The target, a polymerase nucleotidyl transferase domain-containing protein from unclassified Elusimicrobiota: MSKKEILKTKQIIQKLFLSKNLRLDNIVIYGSSIKKLQNPDSDIDIMVISKDLRNKDIFEKIQLTRGIHRELVRQIKKPIDILYYSDKEWNNNSSLIVNIAKNEGFSLLK

The starting binder, a 114-residue nanobody: QVQLVETGGGLVQPGGSLRLSCTASGFTFIYNYLTWYRQAPGKQRELVAVIMGRRGRKNYTDSVRGRFTISRDNTKNMVYLQMNSLKPEDTAVYYCNVDGADSWGQGTQVTVSS

Modelled complex:
């Protein structure tokens, strides 16, 4: 990902979370798109953390965040993969994918 | 302008199988999140399955996990729902959609007779 794509991704997610009245705790970019630029067709892997996703199943998360993925694809014009986690899921989850994001990911928020 | 056309519904016995199809247009098909919902009479529309982005990660509601499989054919702009081991409680109108779209197709009726 270029610096321009990273900034645009951050801006879109921040804007849409604000418009949906959702708190945004973190945005983490991870996977090969950051570390290797050899495959331009690599997916951009994003993990978004929000307290407002506590106790939400995938159905509820999809409805709360509807349109964010579509807007990112429209503006970035690359394949994008987003996982939505609550802060509790992020802090307490020992899954492989969360550990990859914690250990190798790049936070877009301080 | 997202356009969605669902087909493949029908009447089937419990334990039977059906394959639903959805033709989708008006967006970059391979990049988007594609969903199947269902709505039983007198109930709210519920999410059944999702296939996410180009990588095609899949998720299912618990009631269909292990019995239903979402898939897609990017060359035909089609998304599918393979429904196996059908139960009477699977009786509903099934709808496909794309993340962020405000419109729905007509759906396709699935009836599982006891």
């Amino acid at each position: 990902m270029s610096k321009k794509e990273i900034l645009k991704t951050k801006q879109i997610i921040q804007k849409l979370f604000l418009s949906k009245n959702l708190r945004l705790d973190n945005i983490v970019i991870y996977g090969s798109s950051i570390k290797k630029l050899q495959n331009p067709d690599s997916d951009i892997d994003i993990m978004v953390i929000s307290k407002d996703l506590r106790n939400k199943d995938i159905f509820e998360k999809i409805q709360l965040t509807r349109g964010i993925h579509r807007e990112l694809v429209r503006q970035i014009k690359k394949p994008i993969d987003i996982l939505y986690y609550s802060d509790k899921e992020w802090n307490n989850n020992s899954s492989l994918i969360v550990n990859i994001a914690k250990n190798e990911g790049f936070s877009l928020l301080k | 302008q997202v356009q969605l056309v669902e087909t493949g519904g029908g009447l089937v016995q419990p334990g039977g199988s059906l394959r639903l199809s959805c033709t989708a247009s008006g967006f970059t098909f391979i990049y988007n999140y594609l969903t199947w919902y269902r709505q039983a009479p007198g109930k709210q529309r519920e999410l059944v399955a999702v296939i996410m982005g180009r990588r095609g990660r899949k998720n299912y509601t618990d009631s269909v996990r292990g019995r239903f499989t979402i898939s897609r054919d990017n060359t035909k702009n089609m998304v599918y729902l393979q429904m196996n081991s059908l139960k009477p409680e699977d009786t509903a109108v099934y709808y496909c959609n794309v993340d962020g779209a405000d419109s729905w197709g007509q759906g396709t009726q699935v009836t599982v007779s006891s």

Numbering is sequential along each chain rather than following an antibody scheme. All structures and binding effects here were computed, not observed.

The site on the target combined a hydrophobic helical patch (I58, F59, I62), a loop and helix running from R66 to R74, and the stretch from K77 into the strand at I82, beside the acidic D41, D43 and D45. The nanobody's CDR1 lay against target H69, V73 and P79, its CDR2 arginines faced the acidic residues, and CDR3 met target R66 and G67. Each variant was made from the best design so far, the template, and compared with it.

## G53→A

Binder G53, in CDR2, had no lasting contact with the target. Swapping in G53→A gave a binder predicted to be weaker, and the template stayed. The variant could not be placed reliably on the target, so there were no new contacts to read. Possibly the loop needed a backbone conformation easiest for glycine, or had no room for a methyl group.

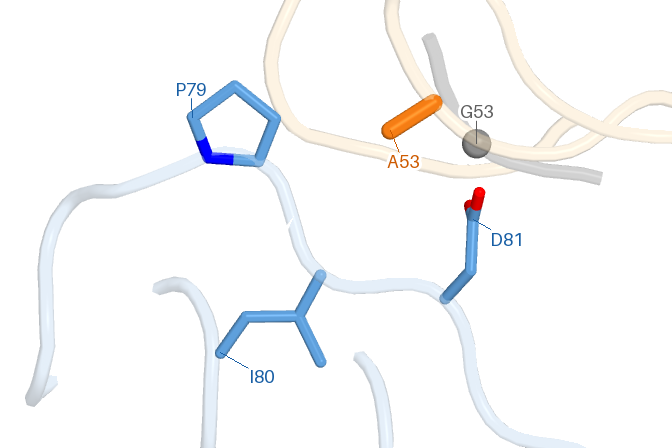
G53→A near target P79, I80 and D81, with the old side chain gray, the new one orange and target residues blue. Each close-up shows one of several predicted models, with close polar atoms joined by dashes; only those that persist from model to model count as bonds in the text.

## N32→Y

Binder N32, in CDR1, only grazed target H69 and R70. My read on N32→Y was a predicted gain in affinity, and it became the template. The tyrosine lay against target R70 and V73. Binder Y31 picked up target K77, and binder Y33 added a hydrogen bond to target D81 and packing with I82, while binder D99 lost its hold on target R66 and G67. With so much shifting, the gain may have come from CDR1 settling differently rather than from the ring itself.

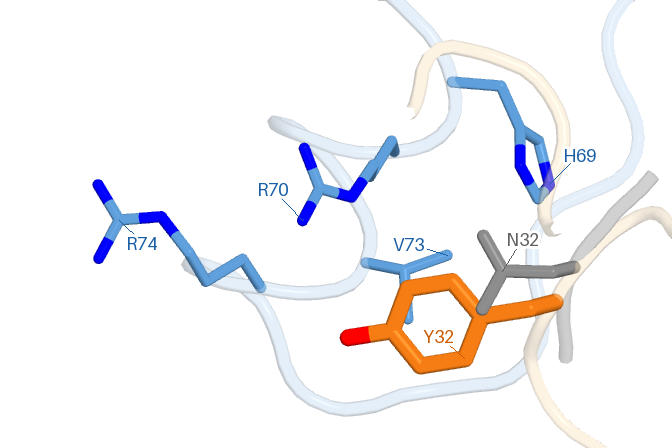
N32→Y with target H69, R70, V73 and R74.

## Y33→W

Binder Y33 rested against target H69 and I82 and hydrogen-bonded to D81 and the I82 backbone. Given Y33→W, the binder was expected to bind better, and this mutation was carried forward too. Tryptophan kept the packing and traded the old hydrogen bonds for one to target H69. I suspect the broader ring filled the space between histidine and isoleucine more completely, outweighing the loss of the hydroxyl.

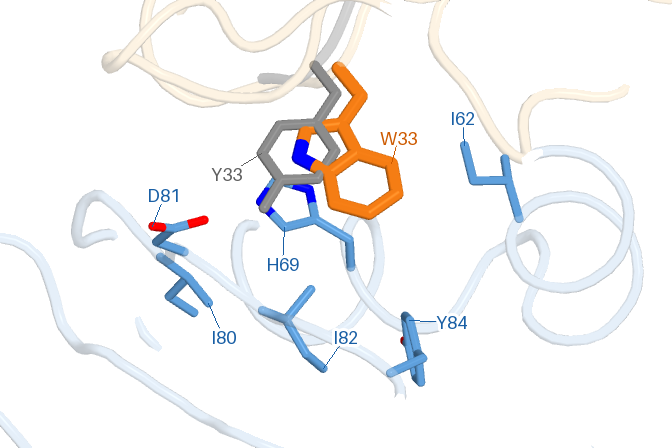
Y33→W among target I62, H69, I80, D81, I82 and Y84.

## R54→K

Binder R54, in CDR2, formed a salt bridge with target D43, hydrogen-bonded to the D41 backbone and leaned on P79. According to the model, R54→K decreased binding, so arginine stayed. Lysine only brushed target D41 and D43. Positive charge alone was apparently not enough, as the flat guanidinium group offers reach and hydrogen-bonding geometry that an amine cannot match.

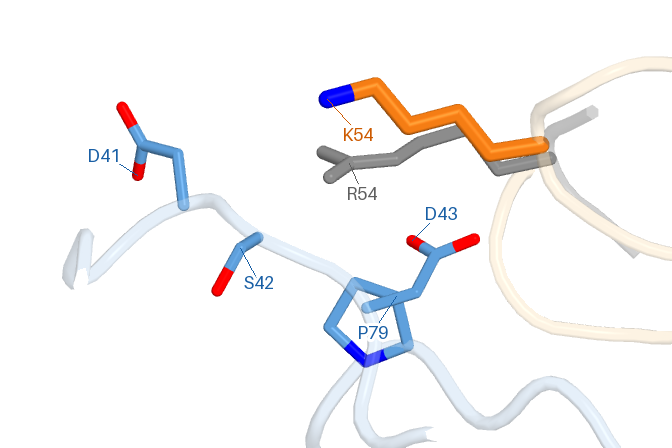
R54→K beside target D41, S42, D43 and P79.

## Y32→L

Binder Y32 lay against target R70 and V73. With Y32→L in place, predicted binding was about the same, and the template was unchanged. Leucine just skimmed target H69. Binder W33 gained contact with target I62, and binder D99 and G100 gained hydrogen bonds to target G67 and R70, while binder L47, M52 and N59 lost packing around target F59, I62 and Q63. These shifts may have cancelled out, and the aromatic ring seemed dispensable.

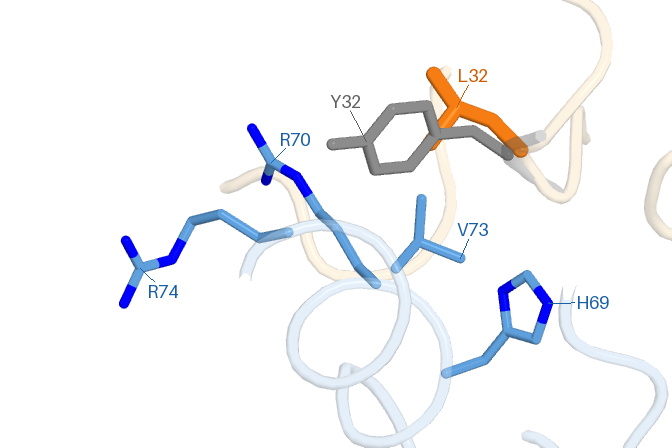
Y32→L with target H69, R70, V73 and R74.

## V50→W

Binder V50, in CDR2, made light contact with target F59 and I62. The computed verdict on V50→W was a severely impaired binder, and it was dropped. Tryptophan did reach target I58, F59 and I62, but binder L47, M52 and N59 lost packing with the same helix. The bulky ring probably propped the surfaces apart, although similar losses had accompanied Y32→L without a predicted penalty, so they cannot be the whole explanation.

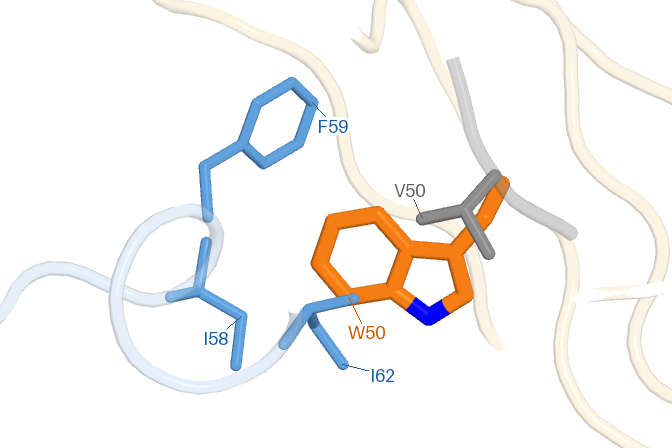
V50→W against target I58, F59 and I62.

## R57→A

Binder R57, in CDR2, made a salt bridge with target D81 and a hydrogen bond to the I82 backbone. Swapping in R57→A left predicted binding much like the template's, and arginine was retained. Alanine had no persistent contact, binder R55 lost its bridge to target D45, and binder N59 slipped off target F59. Convincing as the arginine's bonds looked, their net worth seemed small, perhaps because binder R55 also paired with target D81.

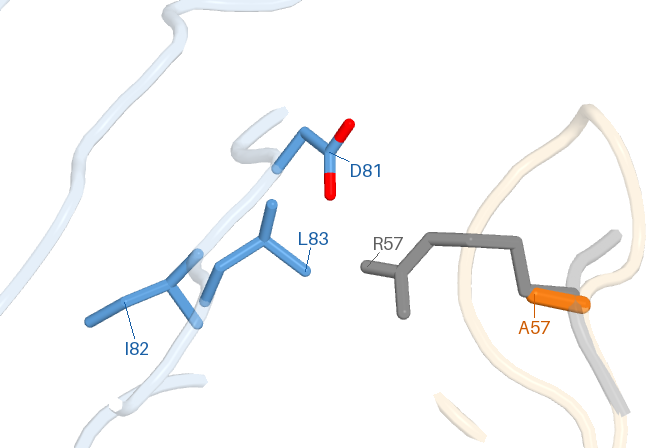
R57→A beside target D81, I82 and L83.

## W33→I

Binder W33 hydrogen-bonded to target H69 and nestled against H69 and I82. I read W33→I as a large predicted loss in affinity, so tryptophan stayed. No trustworthy bound arrangement emerged. Isoleucine is hydrophobic but short, branched and unable to hydrogen-bond through its side chain, so it presumably could replace neither the ring's surface nor its polar contact.

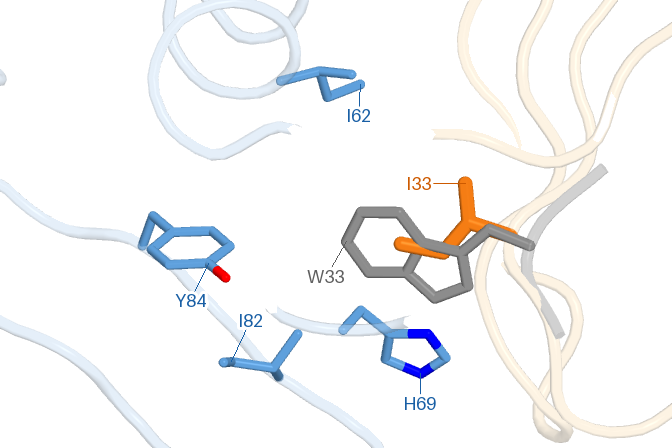
W33→I near target I62, H69, I82 and Y84.

## R55→I

Binder R55, in CDR2, formed salt bridges with target D43, D45 and D81. Given R55→I, the binder was expected to bind worse, and the mutation was discarded. Isoleucine found nothing to hold. The likely cost was leaving a cluster of carboxylates without the positive side chain that had tied them to the loop.

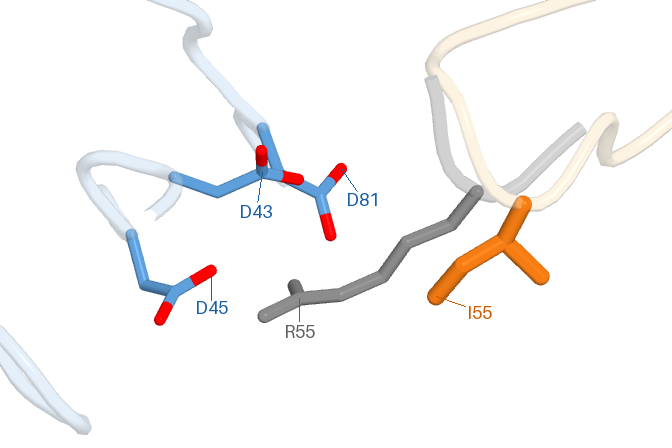
R55→I facing target D43, D45 and D81.

## G100→N

Binder G100, in CDR3, sat in glancing contact with target R66, G67 and R70. In the model, G100→N decreased binding, and glycine was kept. The new residue's backbone hydrogen-bonded to target R70, and binder D99 engaged target H69 and R70. However, binder Y32, L47 and M52 came away from target R70, Q63 and I62, respectively. Accommodating a side chain here may have nudged the nanobody out of its better fit.

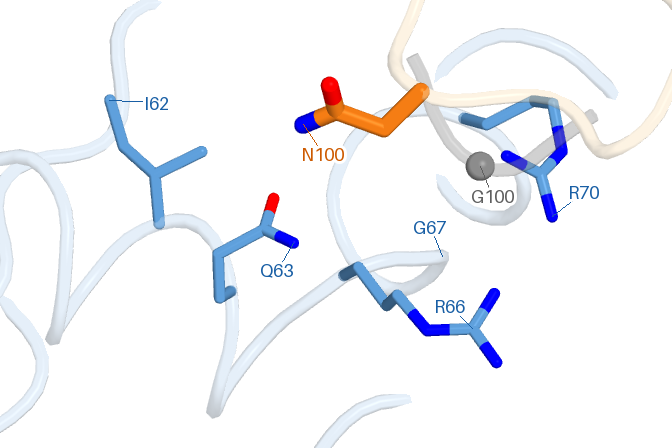
G100→N with target I62, Q63, R66, G67 and R70.

## D99→E

Binder D99, in CDR3, by now only brushed target R66, G67 and R70. With D99→E in place, the binder was predicted to bind better, and this became the template. Glutamate hydrogen-bonded to the backbone of target G67, a contact the aspartate had made in the starting design. The extra methylene plausibly supplied the reach to recover it while keeping a negative charge near the target's arginines.

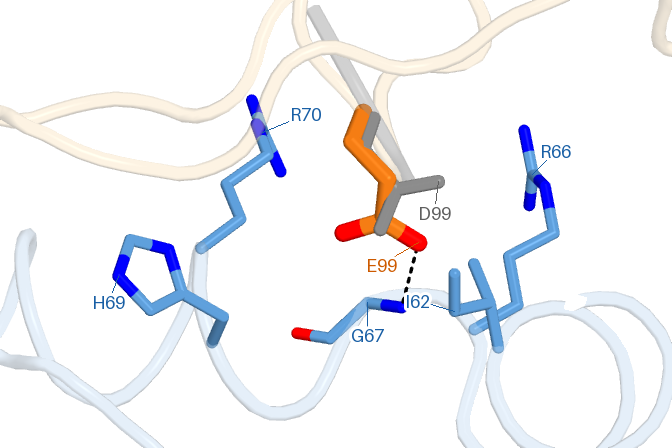
D99→E with target I62, R66, G67, H69 and R70.

## R54→E

Binder R54 still engaged target D41, D43 and P79. The modelled verdict on R54→E was an impaired binder, and the template stood. Glutamate lost those interactions and put its carboxylate near target D43, where repulsion would be expected. Together with the lysine result, this suggested a need for arginine in particular.

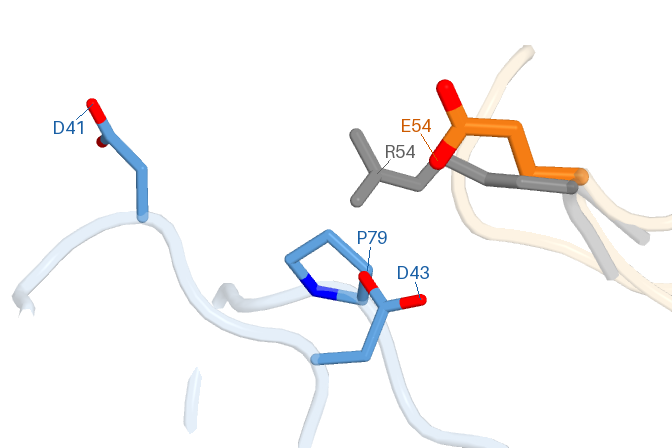
R54→E beside target D41, D43 and P79.

## G100→S

Binder G100 lay lightly against target R66, G67 and R70. Swapping in G100→S produced a far weaker binder in the prediction, and it was set aside. Serine only grazed target R66. Binder E99 moved from target G67 to H69, binder V98 lost target R70, and binder R55 lost its salt bridge to target D43. That so small a side chain had such distant effects suggested the loop's shape depended on glycine.

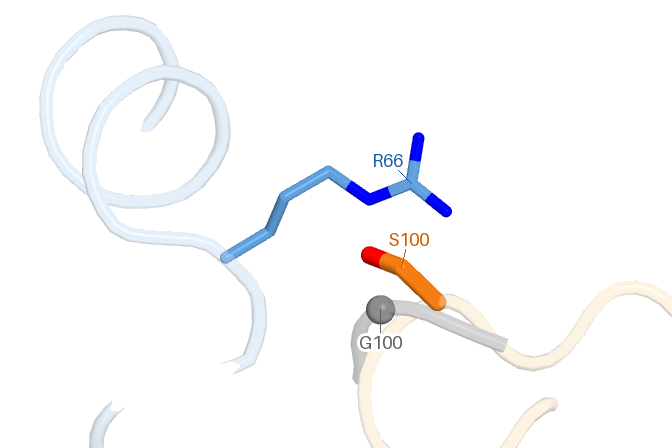
G100→S near target R66, with the old binder laid onto the new pose.

## Y32→D

Binder Y32 again started against target R70 and V73. My read on Y32→D was no real difference in predicted affinity, so tyrosine remained. Aspartate made only faint contact with target H69, R70 and V73. Binder E99 gained packing with target I62, and binder A101 lost it with target R70. A negative charge may suit this basic helix, but the contacts did not explain why aspartate and leucine matched tyrosine when asparagine had not.

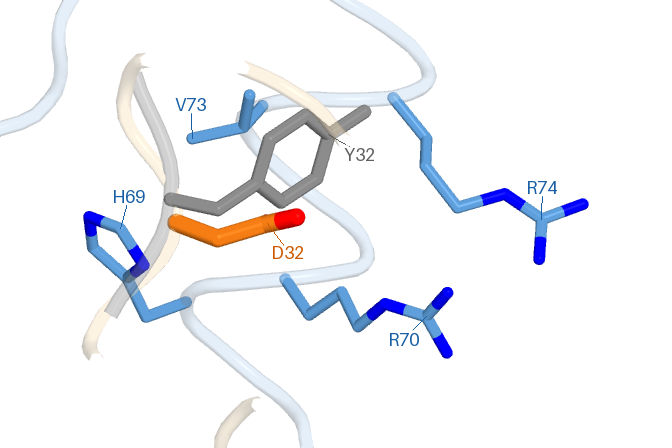
Y32→D with target H69, R70, V73 and R74.

## W33→T

Binder W33 packed between target H69 and I82, with a hydrogen bond to the histidine. Given W33→T, the binder was expected to bind worse, and tryptophan was retained. Threonine preserved a hydrogen bond to target H69 but lost the packing. New contacts from binder R55 to target D81 and from the binder G100 backbone to target R66 did not compensate. The hydrogen bond may explain why threonine fared less badly than isoleucine, but a large ring seemed necessary as well.

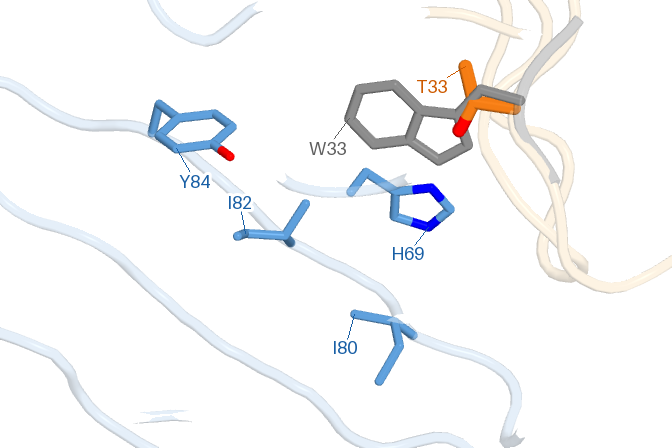
W33→T near target H69, I80, I82 and Y84.

## R57→L

Binder R57 bonded to target D81 and the I82 backbone. According to the model, R57→L decreased binding, and it was not kept. Leucine made no sustained contact. Since alanine had given up the same bonds without a predicted cost, their loss was an insufficient explanation. A bulkier nonpolar group may have sat poorly beside this polar strand edge, though the contacts did not show it.

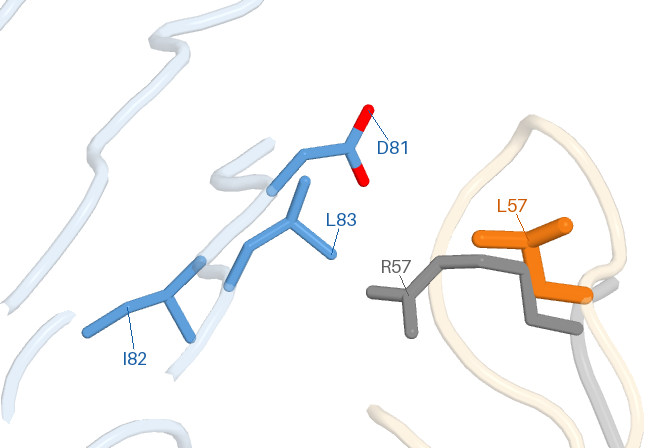
R57→L beside target D81, I82 and L83.

## A101→Y

Binder A101, in CDR3, hydrogen-bonded through its backbone to target R66 and rested against R70. With A101→Y in place, modelled binding was essentially unchanged, and alanine stayed. Tyrosine made the same contacts and added none. The position probably contributed mostly through its main chain, with room for a ring but little use for one.

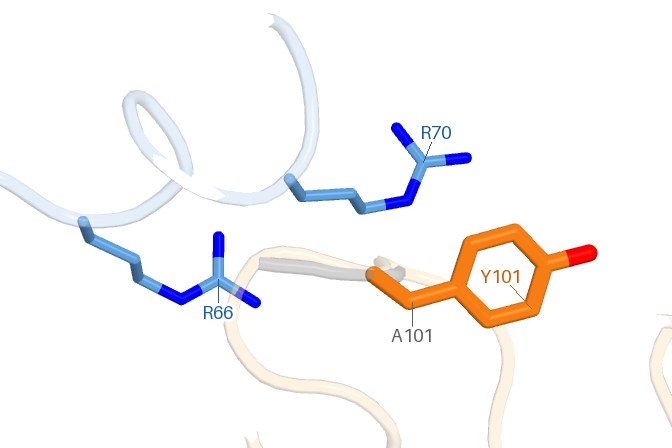
A101→Y with target R66 and R70.

## G100→K

Binder G100 lay just within reach of target R66, G67 and R70. The computed verdict on G100→K was a badly impaired binder, and glycine remained. No dependable complex was obtained. Every side chain tried here had been unfavorable, so shape was probably the main problem, perhaps compounded by a positive charge among the target's arginines.

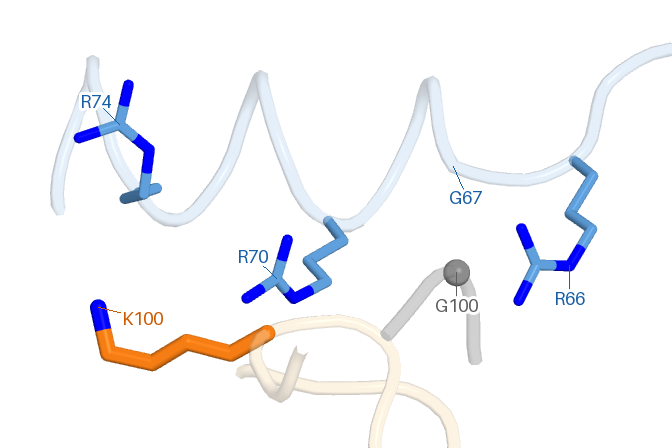
G100→K near target R66, G67, R70 and R74, with the variant laid onto the earlier design's pose.

## Y32→K

Binder Y32 leaned on target R70 and V73. Swapping in Y32→K gave a binder predicted to be far weaker, and the template held. The variant found no convincing position on the target. Because leucine and aspartate had been tolerated, losing the ring was an unlikely cause. Repulsion from target R70 and R74 seemed more plausible.

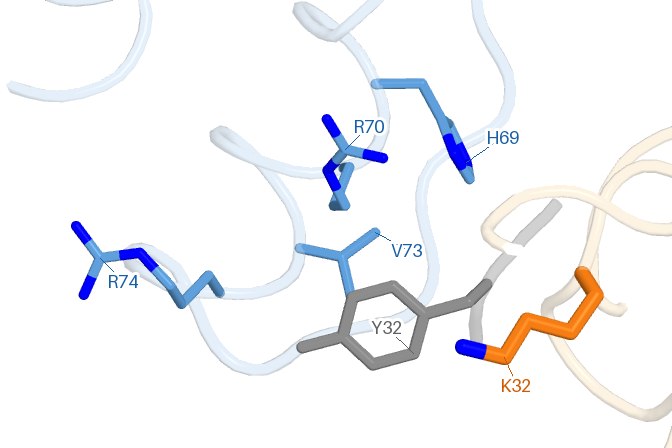
Y32→K with target H69, R70, V73 and R74.

## What this target wants from a binder

The best design overall carried N32→Y + Y33→W + D99→E: QVQLVETGGGLVQPGGSLRLSCTASGFTFIYYWLTWYRQAPGKQRELVAVIMGRRGRKNYTDSVRGRFTISRDNTKNMVYLQMNSLKPEDTAVYYCNVEGADSWGQGTQVTVSS

It was predicted to bind far better than the start, and its modelled interface was confident.

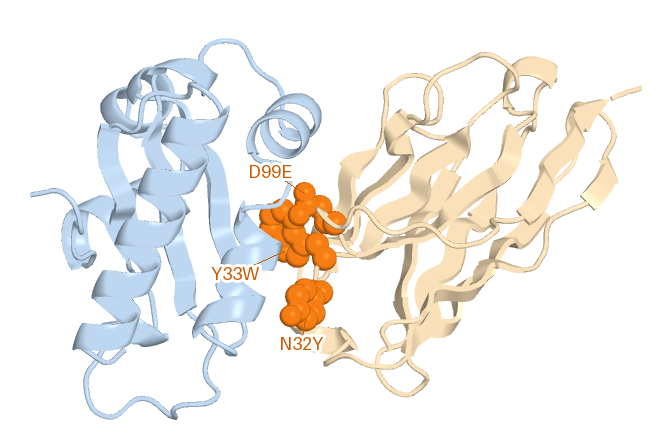
The final complex, with the target pale blue, the binder pale orange and side chains that differ from the start as orange spheres.

The predictions favored a large aromatic at binder position 33, preferably tryptophan, to cover target H69 and I82 and hydrogen-bond to the histidine. They favored arginines at binder positions 54 and 55 against the acidic patch of target D41, D43, D45 and D81, where even lysine at 54 fell short. Opposite the basic R66 to R74 stretch, they favored glutamate at binder position 99, reaching the target G67 backbone, followed by glycine at 100.

Other binder positions allowed some choice: tyrosine, leucine or aspartate at 32, arginine or alanine at 57, and alanine or tyrosine at 101. Binder Y31, L47, M52, N59 and D102 also lined the interface but were never varied, nor was binder D62, which sat near the similarly charged target D57.

The predictions argued against lysine facing the basic helix, acidic or aliphatic replacements for the arginines at 54 and 55, leucine at 57, and small branched residues at 33. They also favored keeping glycine at binder positions 53 and 100, and a compact valine rather than tryptophan at 50, against the target's hydrophobic helix.